# Design review: a minibinder for a bacterial sulfurtransferase

The binder covers a largely helical surface of a bacterial sulfurtransferase, running from the N-terminal helix across a hydrophobic patch to a cluster of acidic residues. All structures and binding effects described here are inferred by computation, not observed in experiments.

Target sequence: MSDILKRIHSPASVRNDPNGNLFGAIPWSEHEAIERAAEIGITMNDNQWDIVLFVRDYYRGRGDEASAREVMKALGEEFAGDGGRKWLYQCFPGGPVNQASFIAGIPIPSGASDPSFGSRL

Starting minibinder, 80 residues: SEEERERVERLAQRMAELLTPEMYEIIERRAGRPLSDDDRLYVRFDIRRYFLKEFRAAAATGQLEAAAEEADRLAEELRQ

Co-folded model of the target and the binder:
Amino acid sequence: MSDILKRIHSPASVRNDPNGNLFGAIPWSEHEAIERAAEIGITMNDNQWDIVLFVRDYYRGRGDEASAREVMKALGEEFAGDGGRKWLYQCFPGGPVNQASFIAGIPIPSGASDPSFGSRL
Amino acid sequence: SEEERERVERLAQRMAELLTPEMYEIIERRAGRPLSDDDRLYVRFDIRRYFLKEFRAAAATGQLEAAAEEADRLAEELRQ
Repeated sequence: MSDILKRIHSPASVRNDPNGNLFGAIPWSEHEAIERAAEIGITMNDNQWDIVLFVRDYYRGRGDEASAREVMKALGEEFAGDGGRKWLYQCFPGGPVNQASFIAGIPIPSGASDPSFGSRL
Repeated sequence: SEEERERVERLAQRMAELLTPEMYEIIERRAGRPLSDDDRLYVRFDIRRYFLKEFRAAAATGQLEAAAEEADRLAEELRQ
């Protein structure tokens, strides 16, 4: 049986969450994400959704401890098969960490908007 | 190739569209409550991402058509 069928039938993949969020710790919605994306001139596509949801899940596991460099490294590793950093910047030209975090409704990791000697993360 | 990447993306999107309604029902039944908009979004893209990785791996070994056919069979079994 494939992994997807195991998730569908496995009790361990289901949690009782009195706040209604199975995967997220910070309240948020698809509608809110679309509004945030529009504020920075983005109409979301499926690839951008993948990145935003990854960043939300990463934040759930790390909280405020993760730096922008650590998040970018995690993005590069997860999305290597999609094209890596070049592809990430194609999806979010203003900085994958900065823009995805903003759309995801989480605090922007430290160093994401620091332009000291390079592109925004 | 870019053409193969786009085909993989289309197949993964198709599998997400086929399986998402069934997955919502199963998770709601087990959780004992309706899914929120957040939960639904995560389920949709978790399914898509799963098949994207499965189909990418299959494409790397020349087995994409076989993997797509097996995914269709598994989707049919889920409906039972």

Each trial is compared with the parent sequence, the best design at that point. Target residues are labelled as such, and all others belong to the binder.

## Trial 1

Tyrosine 42 goes to glutamate, leucine 74 to isoleucine and leucine 78 to aspartate. Tyr42 lies against target Phe23 and Leu53 and hydrogen-bonds to target Arg56. Leu74 grazes target Ser2, and Leu78 rests on target Leu5.

Swap these in and predicted binding ends up far weaker, with no reliable pose. Placing carboxylates at two hydrophobic contacts is a plausible cause.

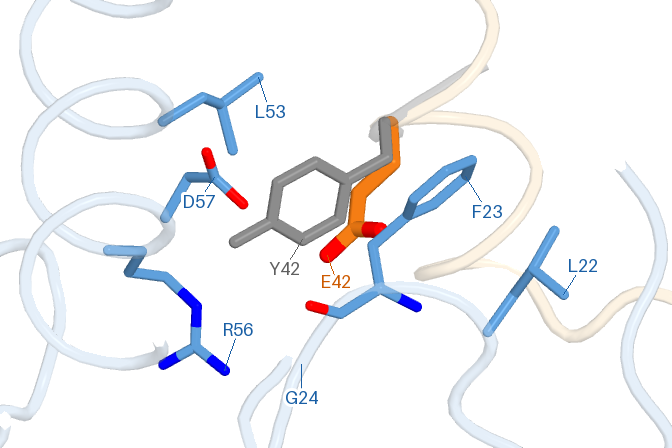
Tyrosine 42 to glutamate, overlaid on the parent pose near target Phe23, Leu53 and Arg56, with the old side chain gray, the new orange and target residues blue. Each close-up shows one of several predicted models, with close polar atoms joined by dashes; only those that persist from model to model count as bonds in the text.

## Trial 2

The binder is changed by arginine 5 to serine and leucine 41 to aspartate. Arg5 has no consistent partner, while Leu41, on helix 3, nestles among target Trp28, Glu30, Trp49 and Leu53.

What follows is a large predicted impairment and no dependable placement. Asp41 is the likelier culprit, since it would bury a charge beside target Glu30.

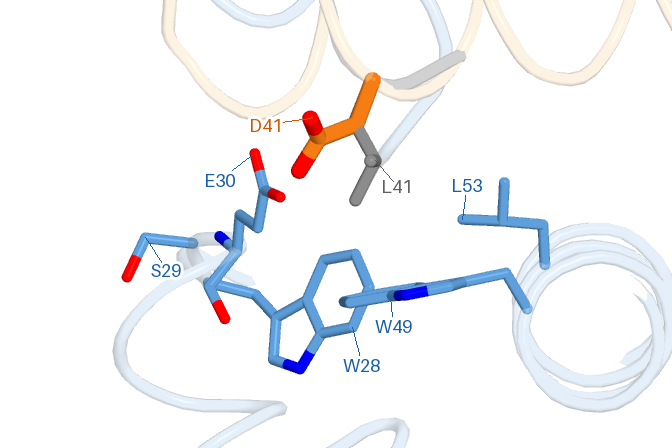
Leucine 41 to aspartate, overlaid on the parent pose among target Trp28, Glu30, Trp49 and Leu53.

## Trial 3

Helix 3 takes phenylalanine 45 to leucine and arginine 48 to tyrosine. Phe45 covers target Asp46, Trp49 and Leu53. Arg48 forms salt bridges with target Asp46 and Asp50 and a hydrogen bond with target Asn47.

The verdict is that this variant is predicted to bind far worse. No convincing complex emerges, perhaps because aromatic packing and charge pairing disappear together.

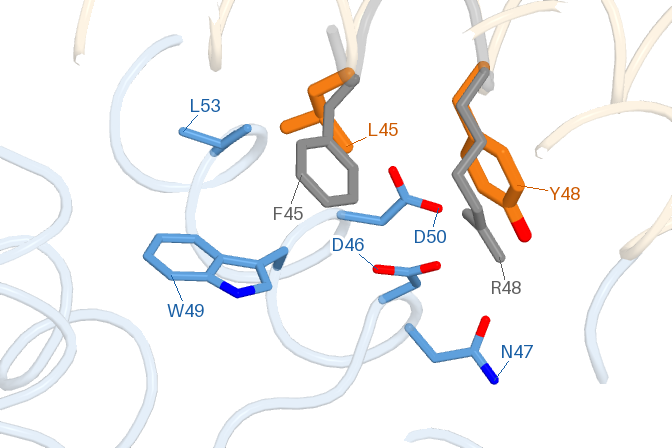
Phenylalanine 45 to leucine and arginine 48 to tyrosine, overlaid on the parent pose near target Asp46, Trp49 and Asp50.

## Trial 4

Helix 2 takes isoleucine 26 to arginine and arginine 30 to aspartate. Ile26 makes no lasting contact, and Arg30 leans on target His9.

This variant is expected to bind more strongly and becomes the parent sequence. The pose shifts, and Arg26 takes over at target His9, which Asp30 only brushes. Ile27 reaches the same histidine, Leu35 meets target Val14, and Arg33 hydrogen-bonds to the backbone of target Pro18. These gains may outweigh reduced Leu41 packing and the lost salt bridge from Arg44 to target Glu30.

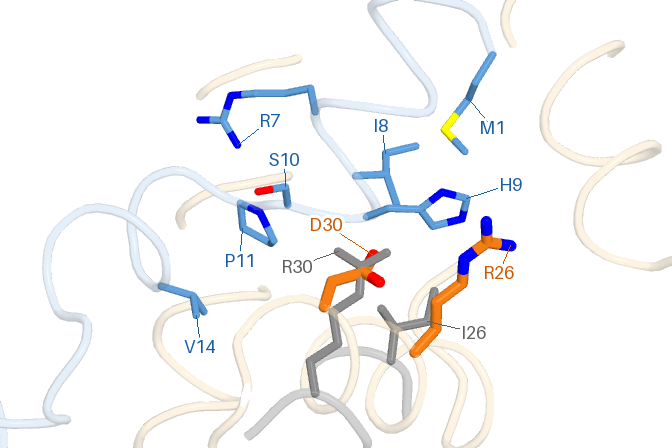
Isoleucine 26 to arginine and arginine 30 to aspartate, near target Ile8, His9 and Pro11.

## Trial 5

The mutations are isoleucine 27 to phenylalanine, tyrosine 42 to phenylalanine and leucine 74 to tyrosine. Ile27 touches target His9 and Pro11, Tyr42 sits among target Ser13, Leu22, Phe23, Leu53 and Asp57, and Leu74 meets target Ile4 and Leu5.

With these in place, modelled binding ends up weaker. Phe42 keeps the same neighbours, Phe27 adds target Ile8 and Val14, and Tyr74 hydrogen-bonds to target His9, while Leu78 leaves target Leu5. The contacts do not readily explain the decline.

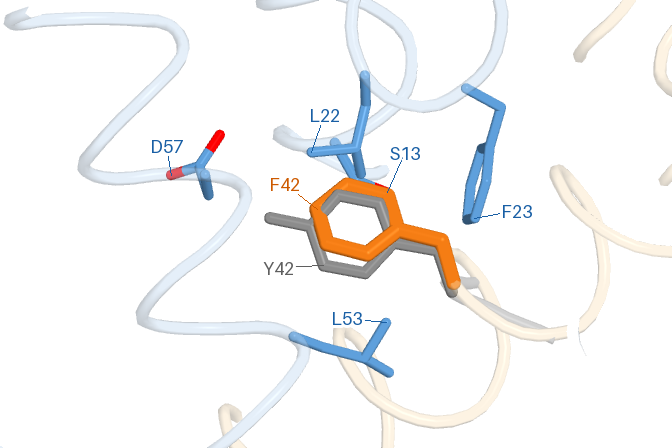
Tyrosine 42 to phenylalanine, among target Leu22, Phe23, Leu53 and Asp57.

## Trial 6

This trial combines methionine 23 to lysine, phenylalanine 45 to leucine and leucine 52 to aspartate. Met23 contacts target Ile8 and His9, Phe45 covers target Asp46, Trp49 and Leu53, and Leu52 skims target Asp82.

The computed consequence is severe impairment, without a trustworthy pose. Leu45 again accompanies a collapse, suggesting that the ring matters, though either new charge could contribute.

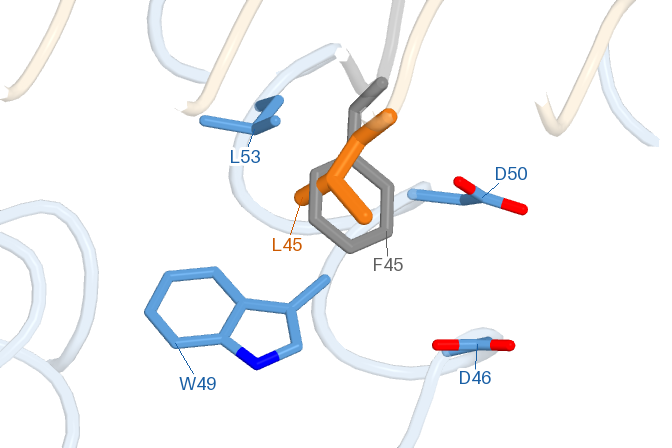
Phenylalanine 45 to leucine, beside target Asp46, Trp49 and Leu53.

## Trial 7

Methionine 23 goes to isoleucine, phenylalanine 45 to tyrosine and arginine 56 to glutamine. Met23 and Phe45 have the contacts just described, and Arg56 pairs with target Asp82.

Here the prediction is better binding, and all three mutations carry forward. Tyr45 preserves the ring's packing and adds a hydrogen bond to target Asp46. Ile23 touches target His9, Gln56 meets target Gly81 and hydrogen-bonds to target Asp82, and Glu77 reaches target Leu5. Tyrosine plausibly suits a hydrophobic patch with an acidic rim, but its contribution is not isolated.

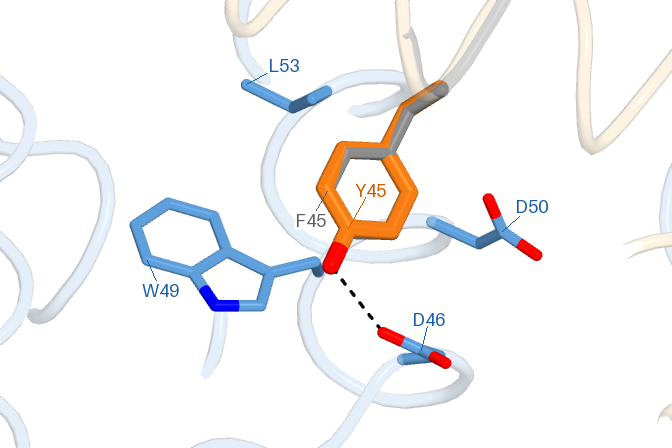
Phenylalanine 45 to tyrosine, beside target Asp46, Trp49 and Leu53.

## Trial 8

Helix 3 takes aspartate 39 to serine and tyrosine 42 to tryptophan. Asp39 sits near the like-charged target Asp17, and Tyr42 rests on target Leu22, Phe23 and Leu53.

The variant is expected to bind far more weakly than the parent sequence. Ser39 scarcely reaches target Gly20, and Trp42 trades target Leu53 for target Ser13. A poor fit of the larger ring may outweigh any relief of repulsion.

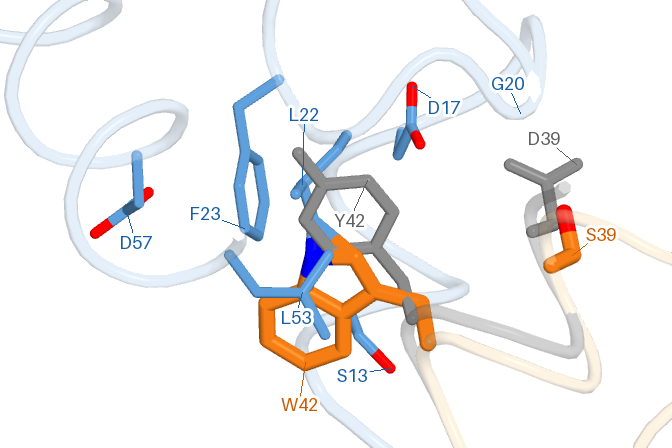
Aspartate 39 to serine and tyrosine 42 to tryptophan, near target Asp17, Leu22, Phe23 and Leu53.

## Trial 9

The mutations are arginine 5 to leucine, lysine 53 to tyrosine and glutamine 56 to asparagine. Arg5 brushes target Asp82 and Trp87, Lys53 pairs with target Glu78, and Gln56 contacts target Gly81 and Asp82.

Make these swaps and predicted binding ends up much weaker. The binder docks differently, with Tyr53 on target Asn16, Asp17 and Leu22, Asn56 grazing target Ala25, and Leu5 unengaged. Losing positive charge near the acidic cluster may release the original pose.

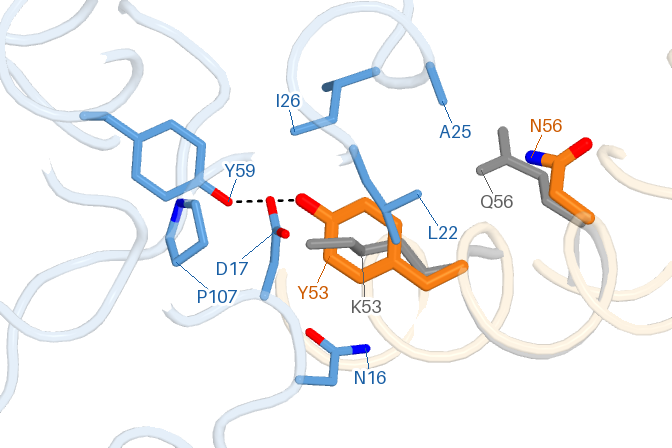
Lysine 53 to tyrosine and glutamine 56 to asparagine, with the parent overlaid on the new pose near target Asn16, Asp17, Leu22 and Ala25.

## Trial 10

The binder is changed by leucine 35 to glutamine and aspartate 46 to histidine. Leu35, in a loop, touches target Val14. Binder Asp46 forms a salt bridge with target Arg7 and hydrogen bonds with target Ala12 and Ser13.

What follows is a predicted impairment. In a shifted pose, Gln35 has no stable partner and His46 only skims target Ile8 and Asp57. Contacts gained elsewhere on helix 3 apparently fail to compensate.

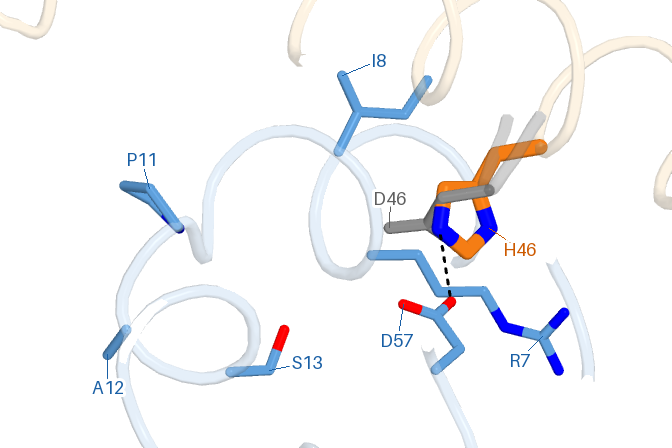
Aspartate 46 to histidine, near target Arg7, Ile8, Ser13 and Asp57.

## Trial 11

Glutamate 9 goes to arginine, aspartate 30 to glutamine and aspartate 46 to tyrosine. Glu9, on helix 1, grazes target Asn47. Asp30 hydrogen-bonds to target Ser10, and binder Asp46 holds target Arg7, Ala12 and Ser13.

The verdict is better predicted binding, making this the parent sequence. The pose shifts, with Arg9 forming a salt bridge to target Asp82 and lying against target Trp87. Gln30 meets target Leu5 and His9, Tyr46 hydrogen-bonds to target Asp57, and Gln13 engages target Asp46 and Asn47. Recruiting helix 1 may help repay the loss of the aspartate's network, though no mutation earns sole credit.

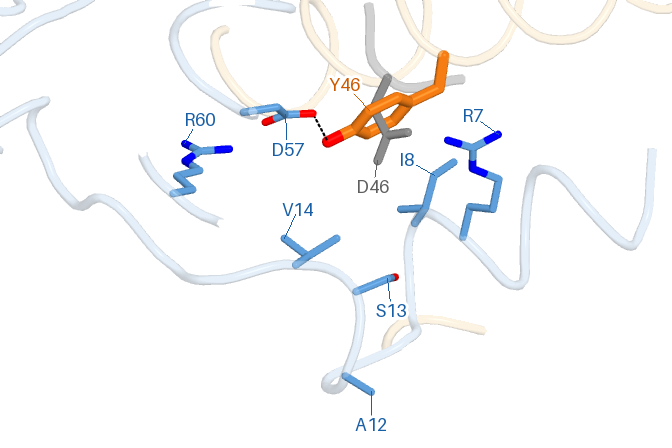
Aspartate 46 to tyrosine, near target Arg7, Ser13, Asp57 and Arg60.

## Trial 12

This trial pairs tyrosine 42 to lysine with lysine 53 to tryptophan. Tyr42 now touches target Leu53 and hydrogen-bonds to target Arg56 and Arg60, while Lys53 pairs with target Glu78.

Binding is expected to fall far below that of the parent sequence. Lys42 contacts target Leu22 but sits near the positive target Arg60, and Trp53 offers target Glu78 only a hydrogen bond. Both mutations probably erode charge complementarity.

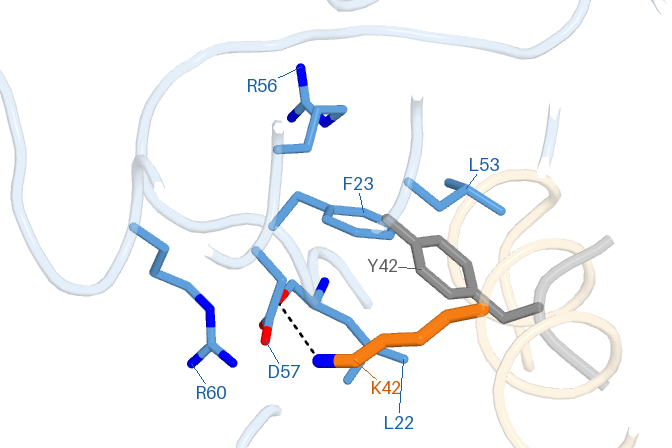
Tyrosine 42 to lysine, near target Leu22, Leu53, Arg56 and Arg60.

## Trial 13

The mutations are glutamine 13 to glutamate, alanine 31 to valine and leucine 41 to isoleucine. Gln13 contacts target Asp46 and Asn47, the Ala31 backbone hydrogen-bonds to target His9, and Leu41 sits among target Trp28, Glu30, Trp49 and Leu53.

Swap these in and computed binding ends up weaker. Val31 keeps the backbone bond and adds packing, but Glu13 disengages and Ile41 misses target Trp28. Repulsion from target Asp46 and the altered branching at position 41 are both plausible causes.

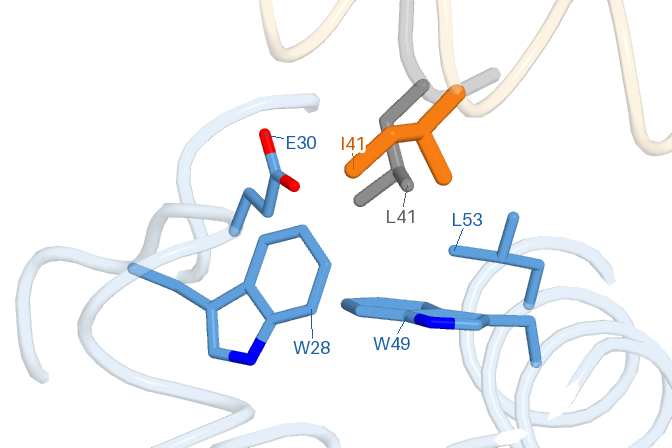
Leucine 41 to isoleucine, among target Trp28, Glu30, Trp49 and Leu53.

## Trial 14

The binder receives glutamine 13 to glycine, aspartate 37 to phenylalanine and valine 43 to alanine. Gln13 engages target Asp46 and Asn47, Asp37 brushes target Glu30, and Val43 rests on target Ile8.

The modelled effect is impairment. Gly13 hardly reaches target Asp46, Phe37 finds no regular partner, and Ala43 still meets target Ile8. Asp38 also loses target Ser29 and Glu30. Glycine may both cost contacts and loosen helix 1.

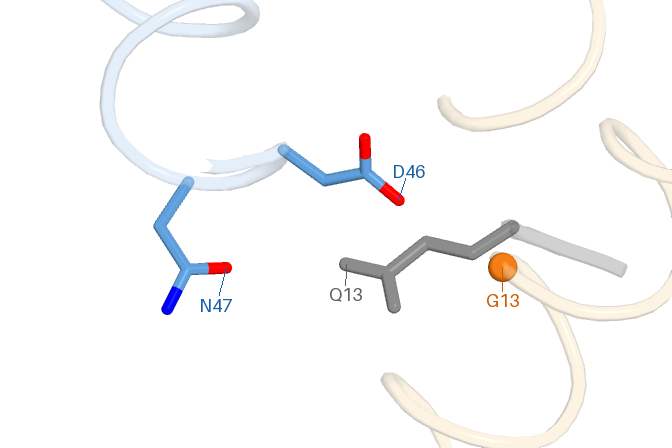
Glutamine 13 to glycine, beside target Asp46 and Asn47.

## Trial 15

Arginine 9 goes to glutamate, glutamine 30 to arginine and tyrosine 45 to glutamine. Arg9 holds target Asp82 and Trp87, Gln30 touches target Leu5 and His9, and Tyr45 now covers target Asp50, Leu53 and Phe54.

Here the prediction is far worse binding, with no credible pose. Glu9 and Arg30 both occur in the starting design, which does dock, so suspicion falls on the missing ring at position 45, possibly compounded by the charge reversal at position 9.

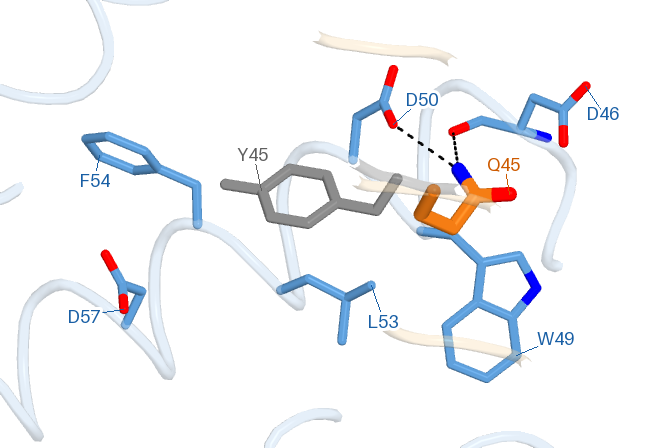
Tyrosine 45 to glutamine, near target Asp50, Leu53 and Phe54.

## Trial 16

The mutations are arginine 9 to tyrosine and isoleucine 47 to alanine. Arg9 engages target Asp82 and Trp87, while Ile47 only skims target Ile4.

This variant is expected to bind much more weakly than the parent sequence. Tyr9 hydrogen-bonds to target Asn47 instead, and Gln13 loses its own bond there. Ala47 remains marginal, so the lost salt bridge seems the likelier cause.

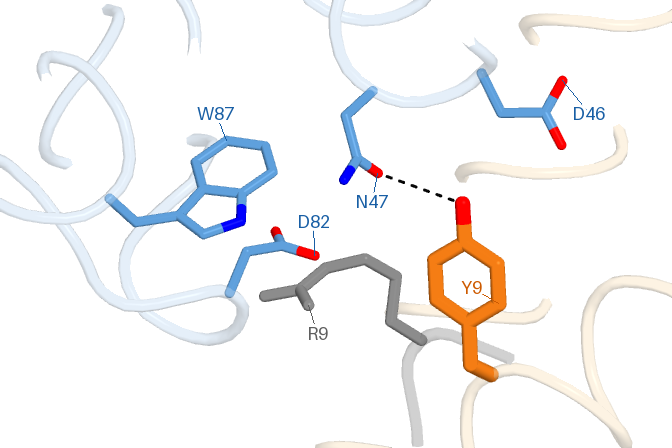
Arginine 9 to tyrosine, near target Asn47, Asp82 and Trp87.

## The resulting design

The best design is the trial 11 variant, predicted to bind far better than the start. It carries glutamate 9 to arginine, methionine 23 to isoleucine, isoleucine 26 to arginine, arginine 30 to glutamine, phenylalanine 45 to tyrosine, aspartate 46 to tyrosine and arginine 56 to glutamine. Its interface is modelled with confidence.

Final sequence: SEEERERVRRLAQRMAELLTPEIYERIERQAGRPLSDDDRLYVRYYIRRYFLKEFQAAAATGQLEAAAEEADRLAEELRQ

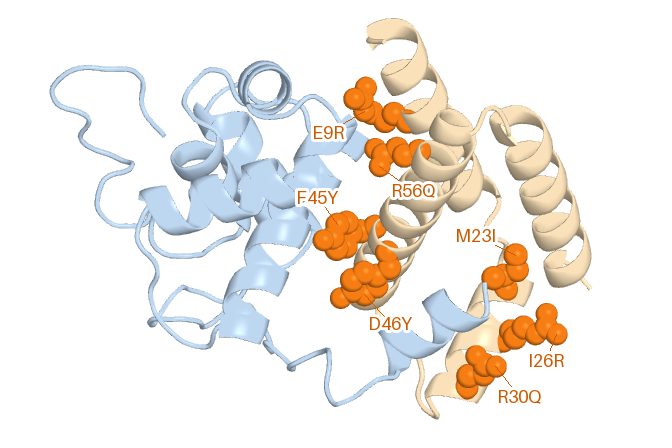
The whole final complex, with the target pale blue, the binder pale orange and side chains that differ from the start as orange spheres.

## What this target wants

The predictions favor an interface centred on helix 3, with leucine at 41 and tyrosines at 42 and 45 around target Leu53, and Tyr46 reaching target Asp57. They favor positive side chains facing the acidic cluster: Arg9, Arg48, Arg49 and Lys53 collectively pair with target Asp46, Asp50, Glu78 and Asp82. Neutral glutamines at 13, 30 and 56 suit the edges.

Because every trial combines mutations, these preferences remain inferences. The predictions argue against charge at 41 or 42, tryptophan at 42, a nonaromatic residue at 45, glutamate or glycine at 13, and removing the positive charge at 9, 48 or 53.